# An antibody Fv against Immunity protein 51, swap by swap

Our target is the bacterial Immunity protein 51, or possibly one domain of it. The site combines hydrophobic residues on its strands with loops rich in acidic side chains.

Target sequence: MEAYNFETTIKPFFWVASEKTFSVCLNAGTYKPDIFDWRKDEGFEGNGYDWVSLAKVFVNEKRPDIAEEIKFDPEADMFCAYSSNPEKLKEFVLDFKKTCEDELAIQDLFSRAELD

Starting Fv: VH: QVQLVQSGAEVKKPGSSVKVSCKASGYDFKVGSIHWVRQAPGQGLEWMGIIFVGIDITYYNQRFKGRVTITADESTSTAYMELSSLRSEDTAVYYCARKDRELQALLYWGQGTLVTVSS VL: DIVMTQTPLSLSVTPGQPASISCRSSQSLGKRKGNTYLHWYLQKPGQSPQLLIYKLSNRFSGVPDRFSGSGSGTDFTLKISRVEAEDVGVYYCMQTLEFPRTFGQGTKLEIK

In silico complex, binder last:
């Protein structure tokens, strides 16, 4: 697989590779911030913690086969998912981004998100 | 085991700059973030900013706007905090810290670096 | 910015007696079913801060069970059920809900 093509495909998510741990990150607020608007009164602000809330519903419902491989490490404005398994993490971010770009699908998933 | 080892104490004149280093070990430095926190003598803790090392993104406390620069060198696993236009009020112990990814809290702290600003 | 206000700023406690430290945030940190990103640190004399309680009420490994954290919304409390000499230092609450990260002013605990 071509690293340049993958990293371009997942933008605005960023890939961070090392020998043992792989991460994919998103600077919250720069990508589809409107996903979170309709639940703002519940405390969803579209920050990194809220992106984790959304990603957890996605993984548990759409990719339960990789759920135990994917961990989350948010910081206020930064979403981060990580794994020791780079192939599963790549599958996660490709599928998650594709779902985020389907407005009906992502809003349906978000309706079941719990605050992180 | 995660360790953060900081550079030694410094004495500086007003108007100059200081650059404190924080060498990390025991984890993958490229992954996650390093925070900087300072503490003036007899005072509380004050958060200065954060760097997400692997993607080179920084956020700063606006109280330091224009004076603080946080960087990282992946090849040496070292983060840096530079504070410019020093004033006597900048006399403090400066800490670097790392969040534990599972606890979501600052767990690992450097030993602190005393920076004294005096004429 | 979320302002964190601690009370009292200083405590003097007889060994074996309870202590309670209050921390109030200018905005809600607690959400109905979410984590509360409020942490407690102890800074012993001459040392770096050390984690006591993370995410409201979780004791960090090795922290004695006489320490407990509680609260909701904007009002949070660290309790020490029976103060010991080793508890001397300055206690800080810290929020990590948003940037900038902010600490309370600190509560100095001394033995009477």
């Amino acid at each position: 697989m071509e690293a340049y093509n993958f990293e371009t495909t997942i933008k605005p998510f960023f890939w961070v590779a090392s020998e043992k741990t792989f991460s994919v990150c998103l600077n919250a607020g720069t990508y589809k911030p409107d996903i979170f608007d309709w639940r703002k009164d519940e405390g969803f602000e579209g920050n990194g913690y809220d992106w984790v809330s959304l990603a957890k519903v996605f993984v548990n419902e759409k990719r339960p086969d990789i759920a135990e491989e994917i961990k989350f490490d948010p910081e206020a404005d930064m979403f981060c998912a990580y794994s020791s398994n780079p192939e599963k993490l790549k599958e996660f971010v490709l599928d998650f981004k594709k779902t985020c770009e389907d407005e009906l699908a992502i809003q349906d998933l978000f309706s079941r998100a719990e605050l992180d | 085991q995660v360790q953060l080892v900081q550079s030694g104490a410094e004495v500086k004149k007003p108007g100059s700059s200081v650059k404190v280093s924080c060498k990390a070990s025991g984890y993958d430095f490229k992954v996650g973030s390093i925070h900087w926190v300072r503490q003036a003598p007899g005072q509380g803790l004050e958060w200065m900013g954060i760097i997400f090392v692997g993607i080179d993104i920084t956020y700063y406390n606006q109280r330091f706007k224009g004076r603080v620069t946080i960087t990282a060198d992946e090849s040496t696993s070292t983060a840096y905090m530079e504070l410019s236009s020093l004033r006597s009020e900048d006399t403090a112990v400066y800490y670097c810290a790392r969040k534990d990814r599972e606890l979501q809290a600052l767990l690992y702290w450097g030993q602190g670096t005393l920076v004294t600003v005096s004429s | 910015d979320i302002v964190m206000t601690q009370t009292p700023l200083s405590l003097s406690v007889t060994p074996g007696q309870p202590a309670s430290i209050s921390c109030r945030s200018s905005q809600s940190l607690g959400k109905r079913k979410g984590n509360t990103y409020l942490h407690w640190y102890l800074q012993k004399p001459g040392q770096s801060p050390q984690l006591l309680i993370y995410k409201l009420s979780n004791r960090f490994s090795g922290v004695p069970d006489r320490f407990s954290g509680s609260g909701s919304g904007t009002d949070f409390t660290l309790k020490i059920s029976r103060v010991e000499a080793e508890d001397v230092g300055v206690y800080y609450c810290m929020q990590t809900l948003e940037f900038p990260r902010t600490f309370g002013q600190g509560t100095k605990l001394e033995i009477k």

Every structure and binding outcome here comes from computation, and none has been checked by experiment. HC and LC mark the antibody's heavy and light chains, and residues without a prefix belong to the target. Numbering runs sequentially along each chain.

At the start, the heavy chain's second loop covers F14 and M78, its third faces D73 and E75, and the light chain reaches Y49 and D116. Each variant is built on the best design so far, which we'll call the working design.

## HC I55->T + HC R101->I + LC T96->N

Note that these swaps are predicted to weaken affinity sharply. Beforehand, HC I55 rests on F14 and M78, while HC R101 forms a salt bridge with D73 and hydrogen-bonds to S23. LC T96 bonds to Y49 through its backbone. The variant cannot be placed reliably, so we can only infer that losing hydrophobic cover and a charge pair hurts.

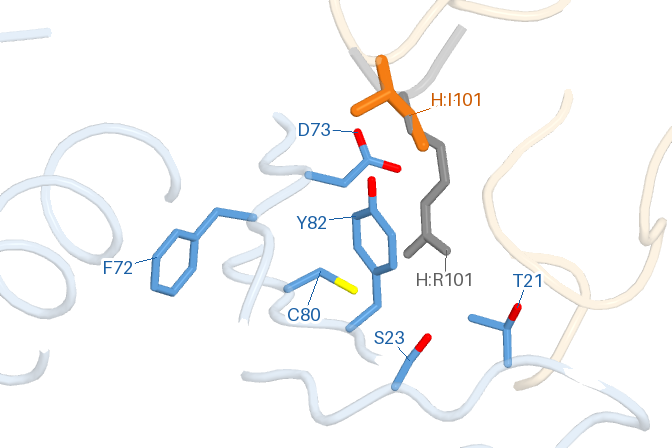
HC R101->I near S23, D73 and Y82, with the old side chain gray, the new one orange and target residues blue. Here and below, any dashes link polar atoms that lie close in one sampled model; the text goes by what most predictions agree on, which may be fewer bonds.

## HC V31->R + HC I55->E + HC K99->H

This variant is modelled as a much weaker binder than the working design, and its position on the target is uncertain. HC V31 originally sits against T21, and HC K99 pairs with both D73 and E75. A mostly neutral histidine would struggle to replace that lysine, and glutamate seems ill suited to F14 and M78.

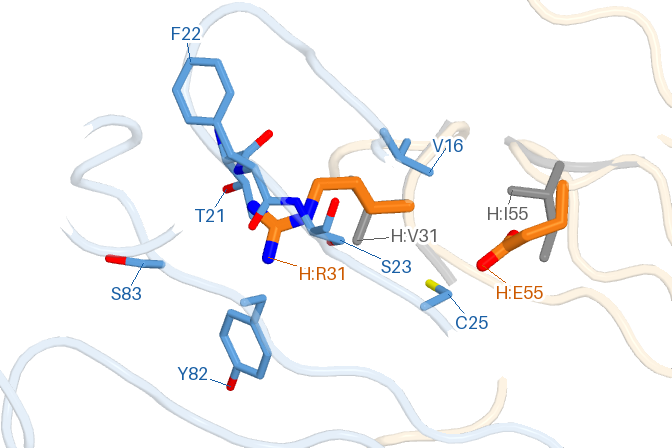
HC I55->E and HC V31->R, laid onto the earlier pose near V16, T21, C25 and Y82.

## HC F52->L + HC R101->Y + LC F99->R

Judged against the working design, this trio confers greatly diminished binding in the prediction. It removes HC F52's ring from E75 and M78, LC F99's ring from A76 and D77, and a positive charge from beside D73. Without a trustworthy structure, we cannot say what the replacements touch.

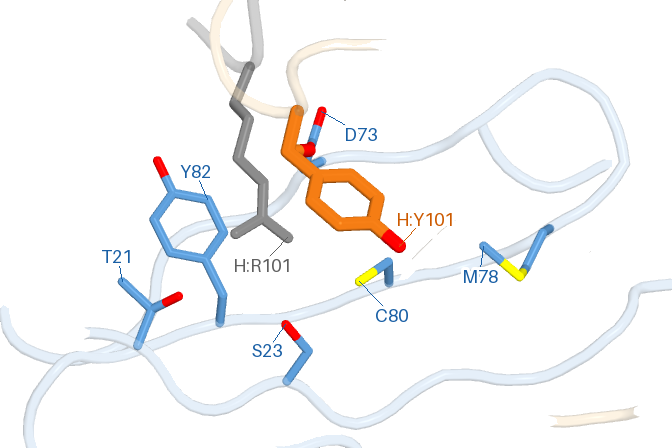
HC R101->Y among D73, M78 and Y82.

## HC F52->N + HC G54->E + LC G34->P

Versus the working design, this variant is expected to be the weaker binder. HC E54 gains packing on V16 and a hydrogen bond to S23, and LC P34 settles against D116, where both glycines only grazed the target. But HC N52 loses hold of E75 and M78, and hydrogen bonds to N27 and D116 disappear elsewhere. The losses apparently outweigh the gains.

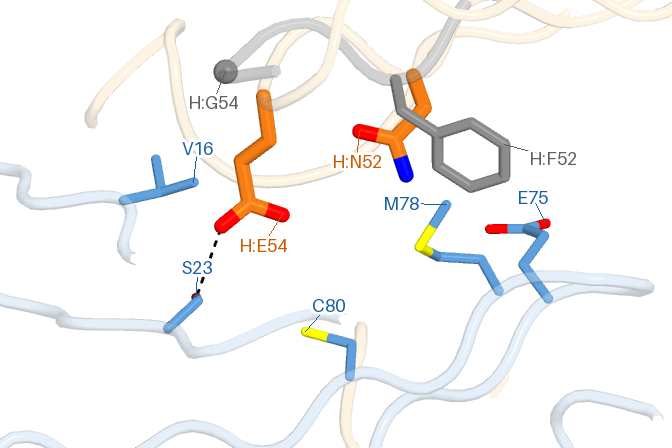
HC G54->E and HC F52->N beside V16, S23, E75 and M78.

## HC V31->E + HC F52->M + HC R101->T

Note that this combination lowers predicted affinity. HC M52 still lies against E75 and M78, but HC E31 only brushes T21. HC T101 hydrogen-bonds to D73 without arginine's charge or its reach to Y82. The first heavy loop also loses its bonds to A17 and S18, so the cost may be shared.

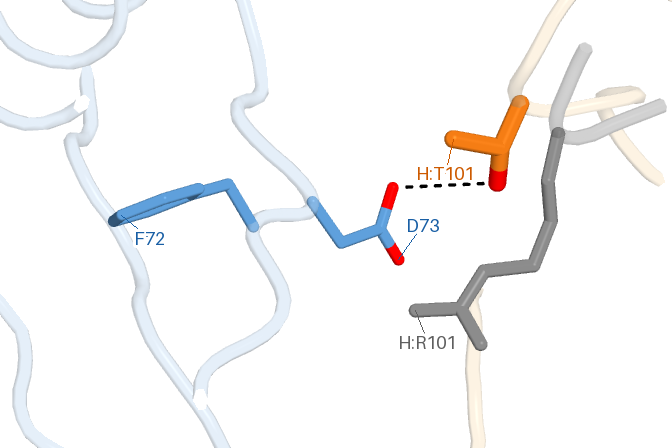
HC R101->T by F72 and D73, with the old binder laid onto the new pose.

## HC K30->T + LC N35->Y + LC T96->S

This variant is computed to bind more weakly than the working design. Both light-chain positions keep their hydrogen bonds, which use the backbone. HC T30, however, gives up lysine's packing on V16 and its bond to the A17 backbone. That makes it a plausible culprit, though packing on M78 and D77 also slips elsewhere.

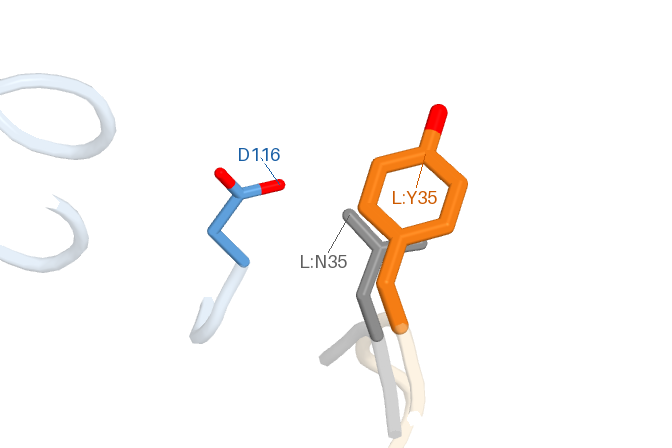
LC N35->Y next to D116.

## LC L97->F + LC E98->Q + LC R101->E

Judged against the working design, these swaps confer improved predicted binding. LC F97 presses on Y49, which leucine only skimmed, and neutral LC Q98 removes a negative charge near E45. Yet LC E101 turns a salt bridge with E75 into a meeting of like charges. Presumably the gains cover that cost. All three swaps enter the working design.

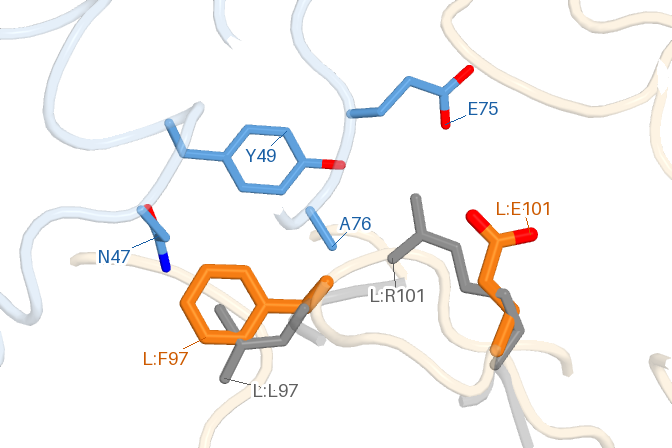
LC L97->F and LC R101->E with N47, Y49, E75 and A76.

## HC Y59->F + HC R101->F + LC K31->H

Versus the new working design, this variant is predicted to be far weaker. It removes the HC Y59 hydroxyl, the likely partner of N27, along with HC R101's salt bridge to D73. It also replaces LC K31, which currently bonds to the G43 backbone and pairs with D50. No dependable pose emerges, so blaming these polar losses remains an inference.

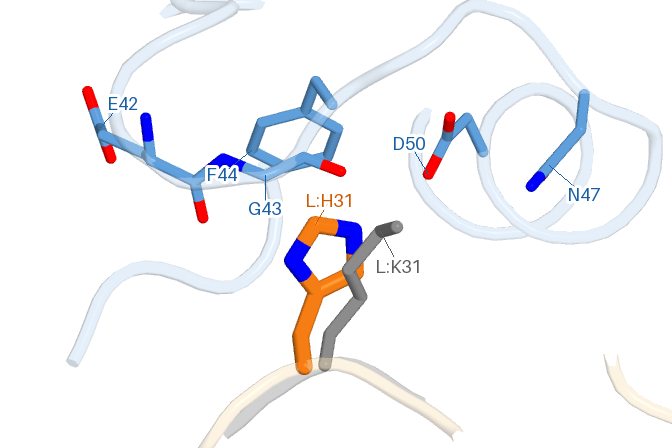
LC K31->H, laid onto the earlier pose near G43, F44 and D50.

## HC I57->L + HC R101->H + LC R32->H

Here, note a steep fall in modelled affinity. HC I57 starts against F14 and M78, whereas LC R32 has no lasting target contact. The new arrangement is unresolved, but histidine at HC 101 is probably too short and too weakly charged to serve D73 as arginine does.

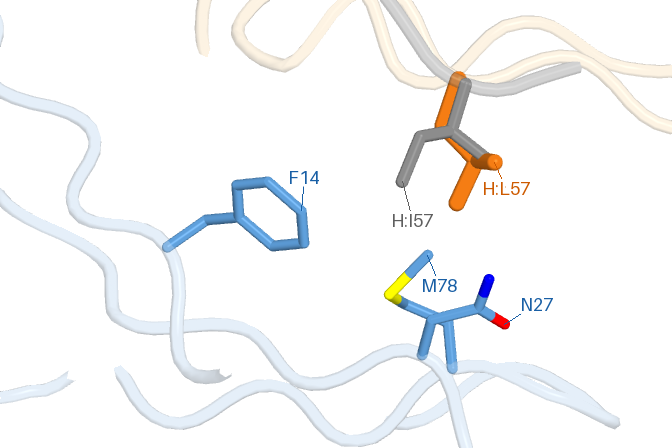
HC I57->L, superimposed on the earlier pose beside F14, N27 and M78.

## LC R32->K + LC F97->L + LC E101->F

This variant is predicted to be a stronger binder than the working design. LC F101 lies against E75 and A76, replacing charge repulsion with packing, which is the likeliest explanation. The restored LC L97 keeps contact with Y49, so that contact needs no ring, and LC K32 makes no steady contact. Elsewhere, LC N35 regains its backbone bond to D116. We carry all three swaps forward.

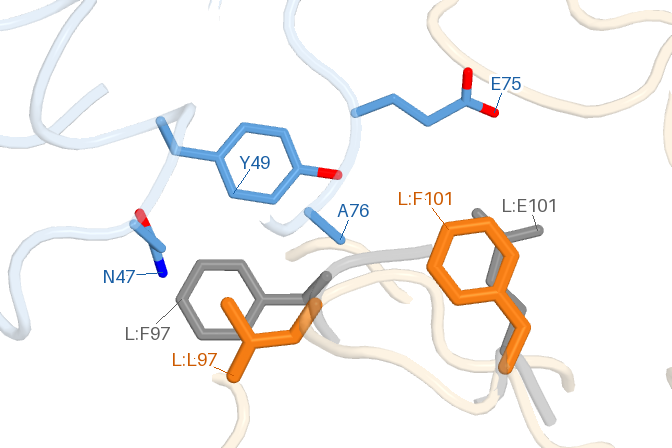
LC F97->L and LC E101->F alongside Y49, E75 and A76.

## HC I57->L + HC R101->S + LC L97->V

Judged against this working design, the trio greatly diminishes computed binding. HC L57 keeps M78 but loses F14. HC S101 touches D73 without a salt bridge and loses Y82, while LC V97 scarcely reaches Y49. Side-chain length and shape both seem to matter.

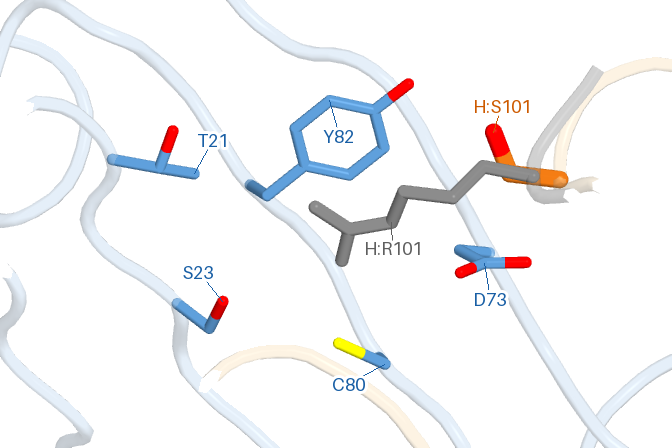
HC R101->S near S23, D73 and Y82.

## HC F52->L + LC Y37->N + LC L97->N

Versus the working design, this variant is expected to bind much more weakly. HC L52 retains M78 but lets go of E75. LC N37 still meets Y49 but lacks tyrosine's hydrogen bond to D116, and LC N97 only grazes Y49. The replacements probably leave the interface less well filled on both chains.

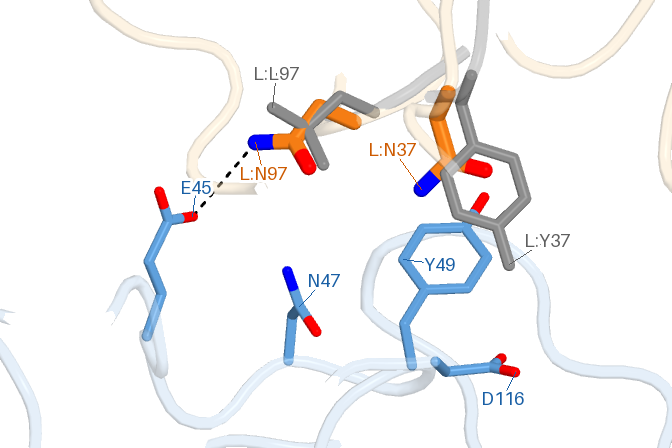
LC L97->N and LC Y37->N around E45, N47, Y49 and D116.

## HC K30->M + HC S33->A + LC K31->T

Note that these swaps cut predicted affinity severely. HC M30 loses the A17 backbone bond and close packing along V16 to S18. HC A33 has no hydroxyl to offer E75, and LC T31 gives up packing on G43 and L115. Both replacements tried for HC K30 lose the A17 bond, suggesting that it takes length plus a hydrogen-bond donor.

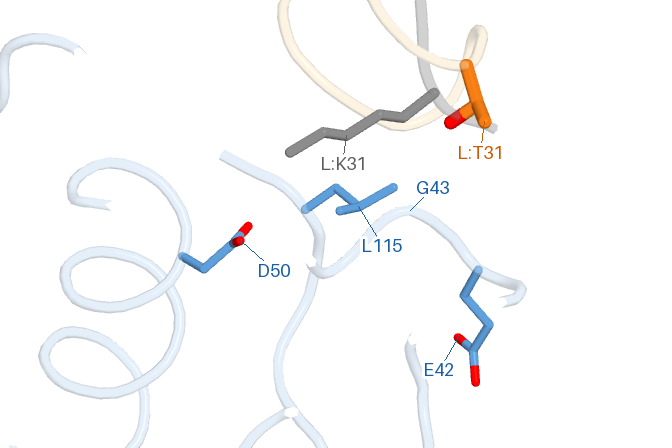
LC K31->T with E42, G43, D50 and L115.

## HC Q104->F + LC K33->L + LC Y37->H

This variant is modelled as a far weaker binder than the working design. HC F104 trades a hydrogen bond to D73 for packing against D73 and P74. LC H37 keeps Y49 but drops the D116 bond, while LC L33 loses only a glancing touch on L115. Packing appears to be a poor substitute for those hydrogen bonds.

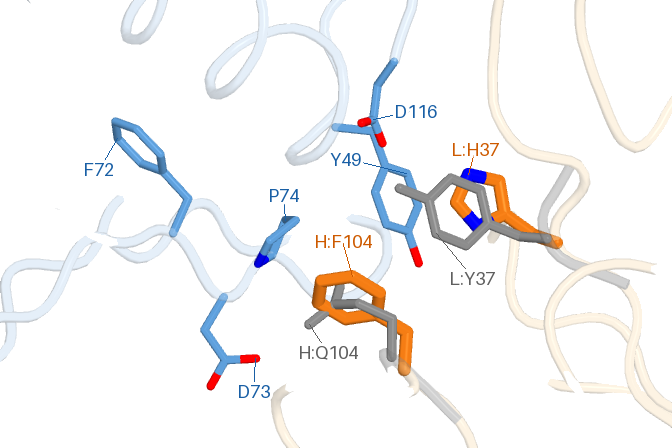
HC Q104->F and LC Y37->H near Y49, D73, P74 and D116.

## HC F52->I + LC Y37->I + LC T96->M

Judged against the working design, this set confers much poorer predicted binding. HC I52 holds E75 but loses M78, as does HC I55 on the M78 side. LC I37 stays on Y49 without bonding to D116, and LC M96 preserves the backbone bond to Y49. The losses at M78 and D116 are the likelier causes.

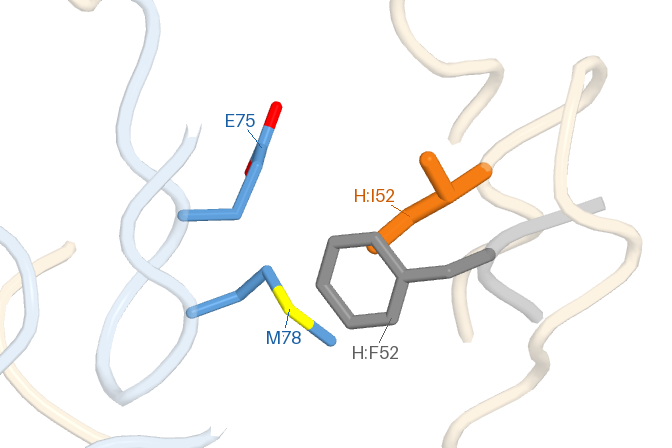
HC F52->I beside E75 and M78.

## LC R32->K + LC E98->Q + LC R101->F

These net swaps, reached in the tenth variant, give our best design, which is predicted to bind far better than the start.

Final Fv: VH: QVQLVQSGAEVKKPGSSVKVSCKASGYDFKVGSIHWVRQAPGQGLEWMGIIFVGIDITYYNQRFKGRVTITADESTSTAYMELSSLRSEDTAVYYCARKDRELQALLYWGQGTLVTVSS VL: DIVMTQTPLSLSVTPGQPASISCRSSQSLGKKKGNTYLHWYLQKPGQSPQLLIYKLSNRFSGVPDRFSGSGSGTDFTLKISRVEAEDVGVYYCMQTLQFPFTFGQGTKLEIK

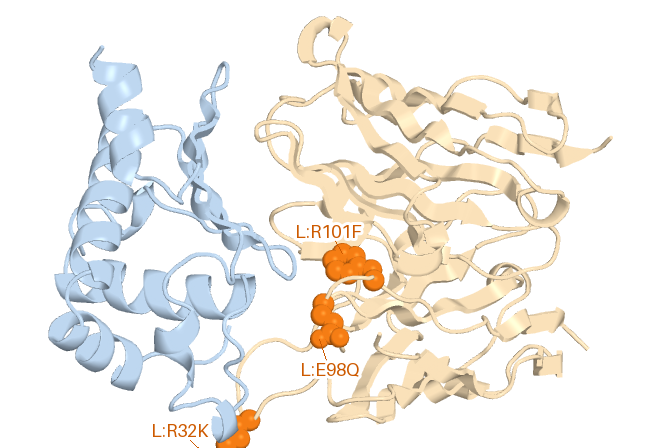
The whole final complex, target pale blue and binder pale orange, with side chains that differ from the start as orange spheres.

So what does this target want? Because swaps always come in threes, lessons about single positions are inferences. Around D73 and E75, the predictions favor long positive side chains at HC K99 and HC R101, supported by hydrogen bonds from HC S33 and HC Q104. Over F14 and M78, they favor closely fitting hydrophobes: a ring at HC 52 and isoleucines at HC 55 and HC 57. They also favor lysines at HC 30 and LC 31, and a tyrosine at LC 37 that spans Y49 and D116.

In the third light loop, the predictions favor neutral glutamine at LC 98, leucine or phenylalanine at LC 97, and phenylalanine at LC 101, even beside acidic E75. They argue against placing acids next to the target's acids, shrinking the hydrophobic contacts, or giving up hydrogen bonds to D73 and D116. Every variant that replaces HC R101 or HC F52 is predicted to bind more weakly.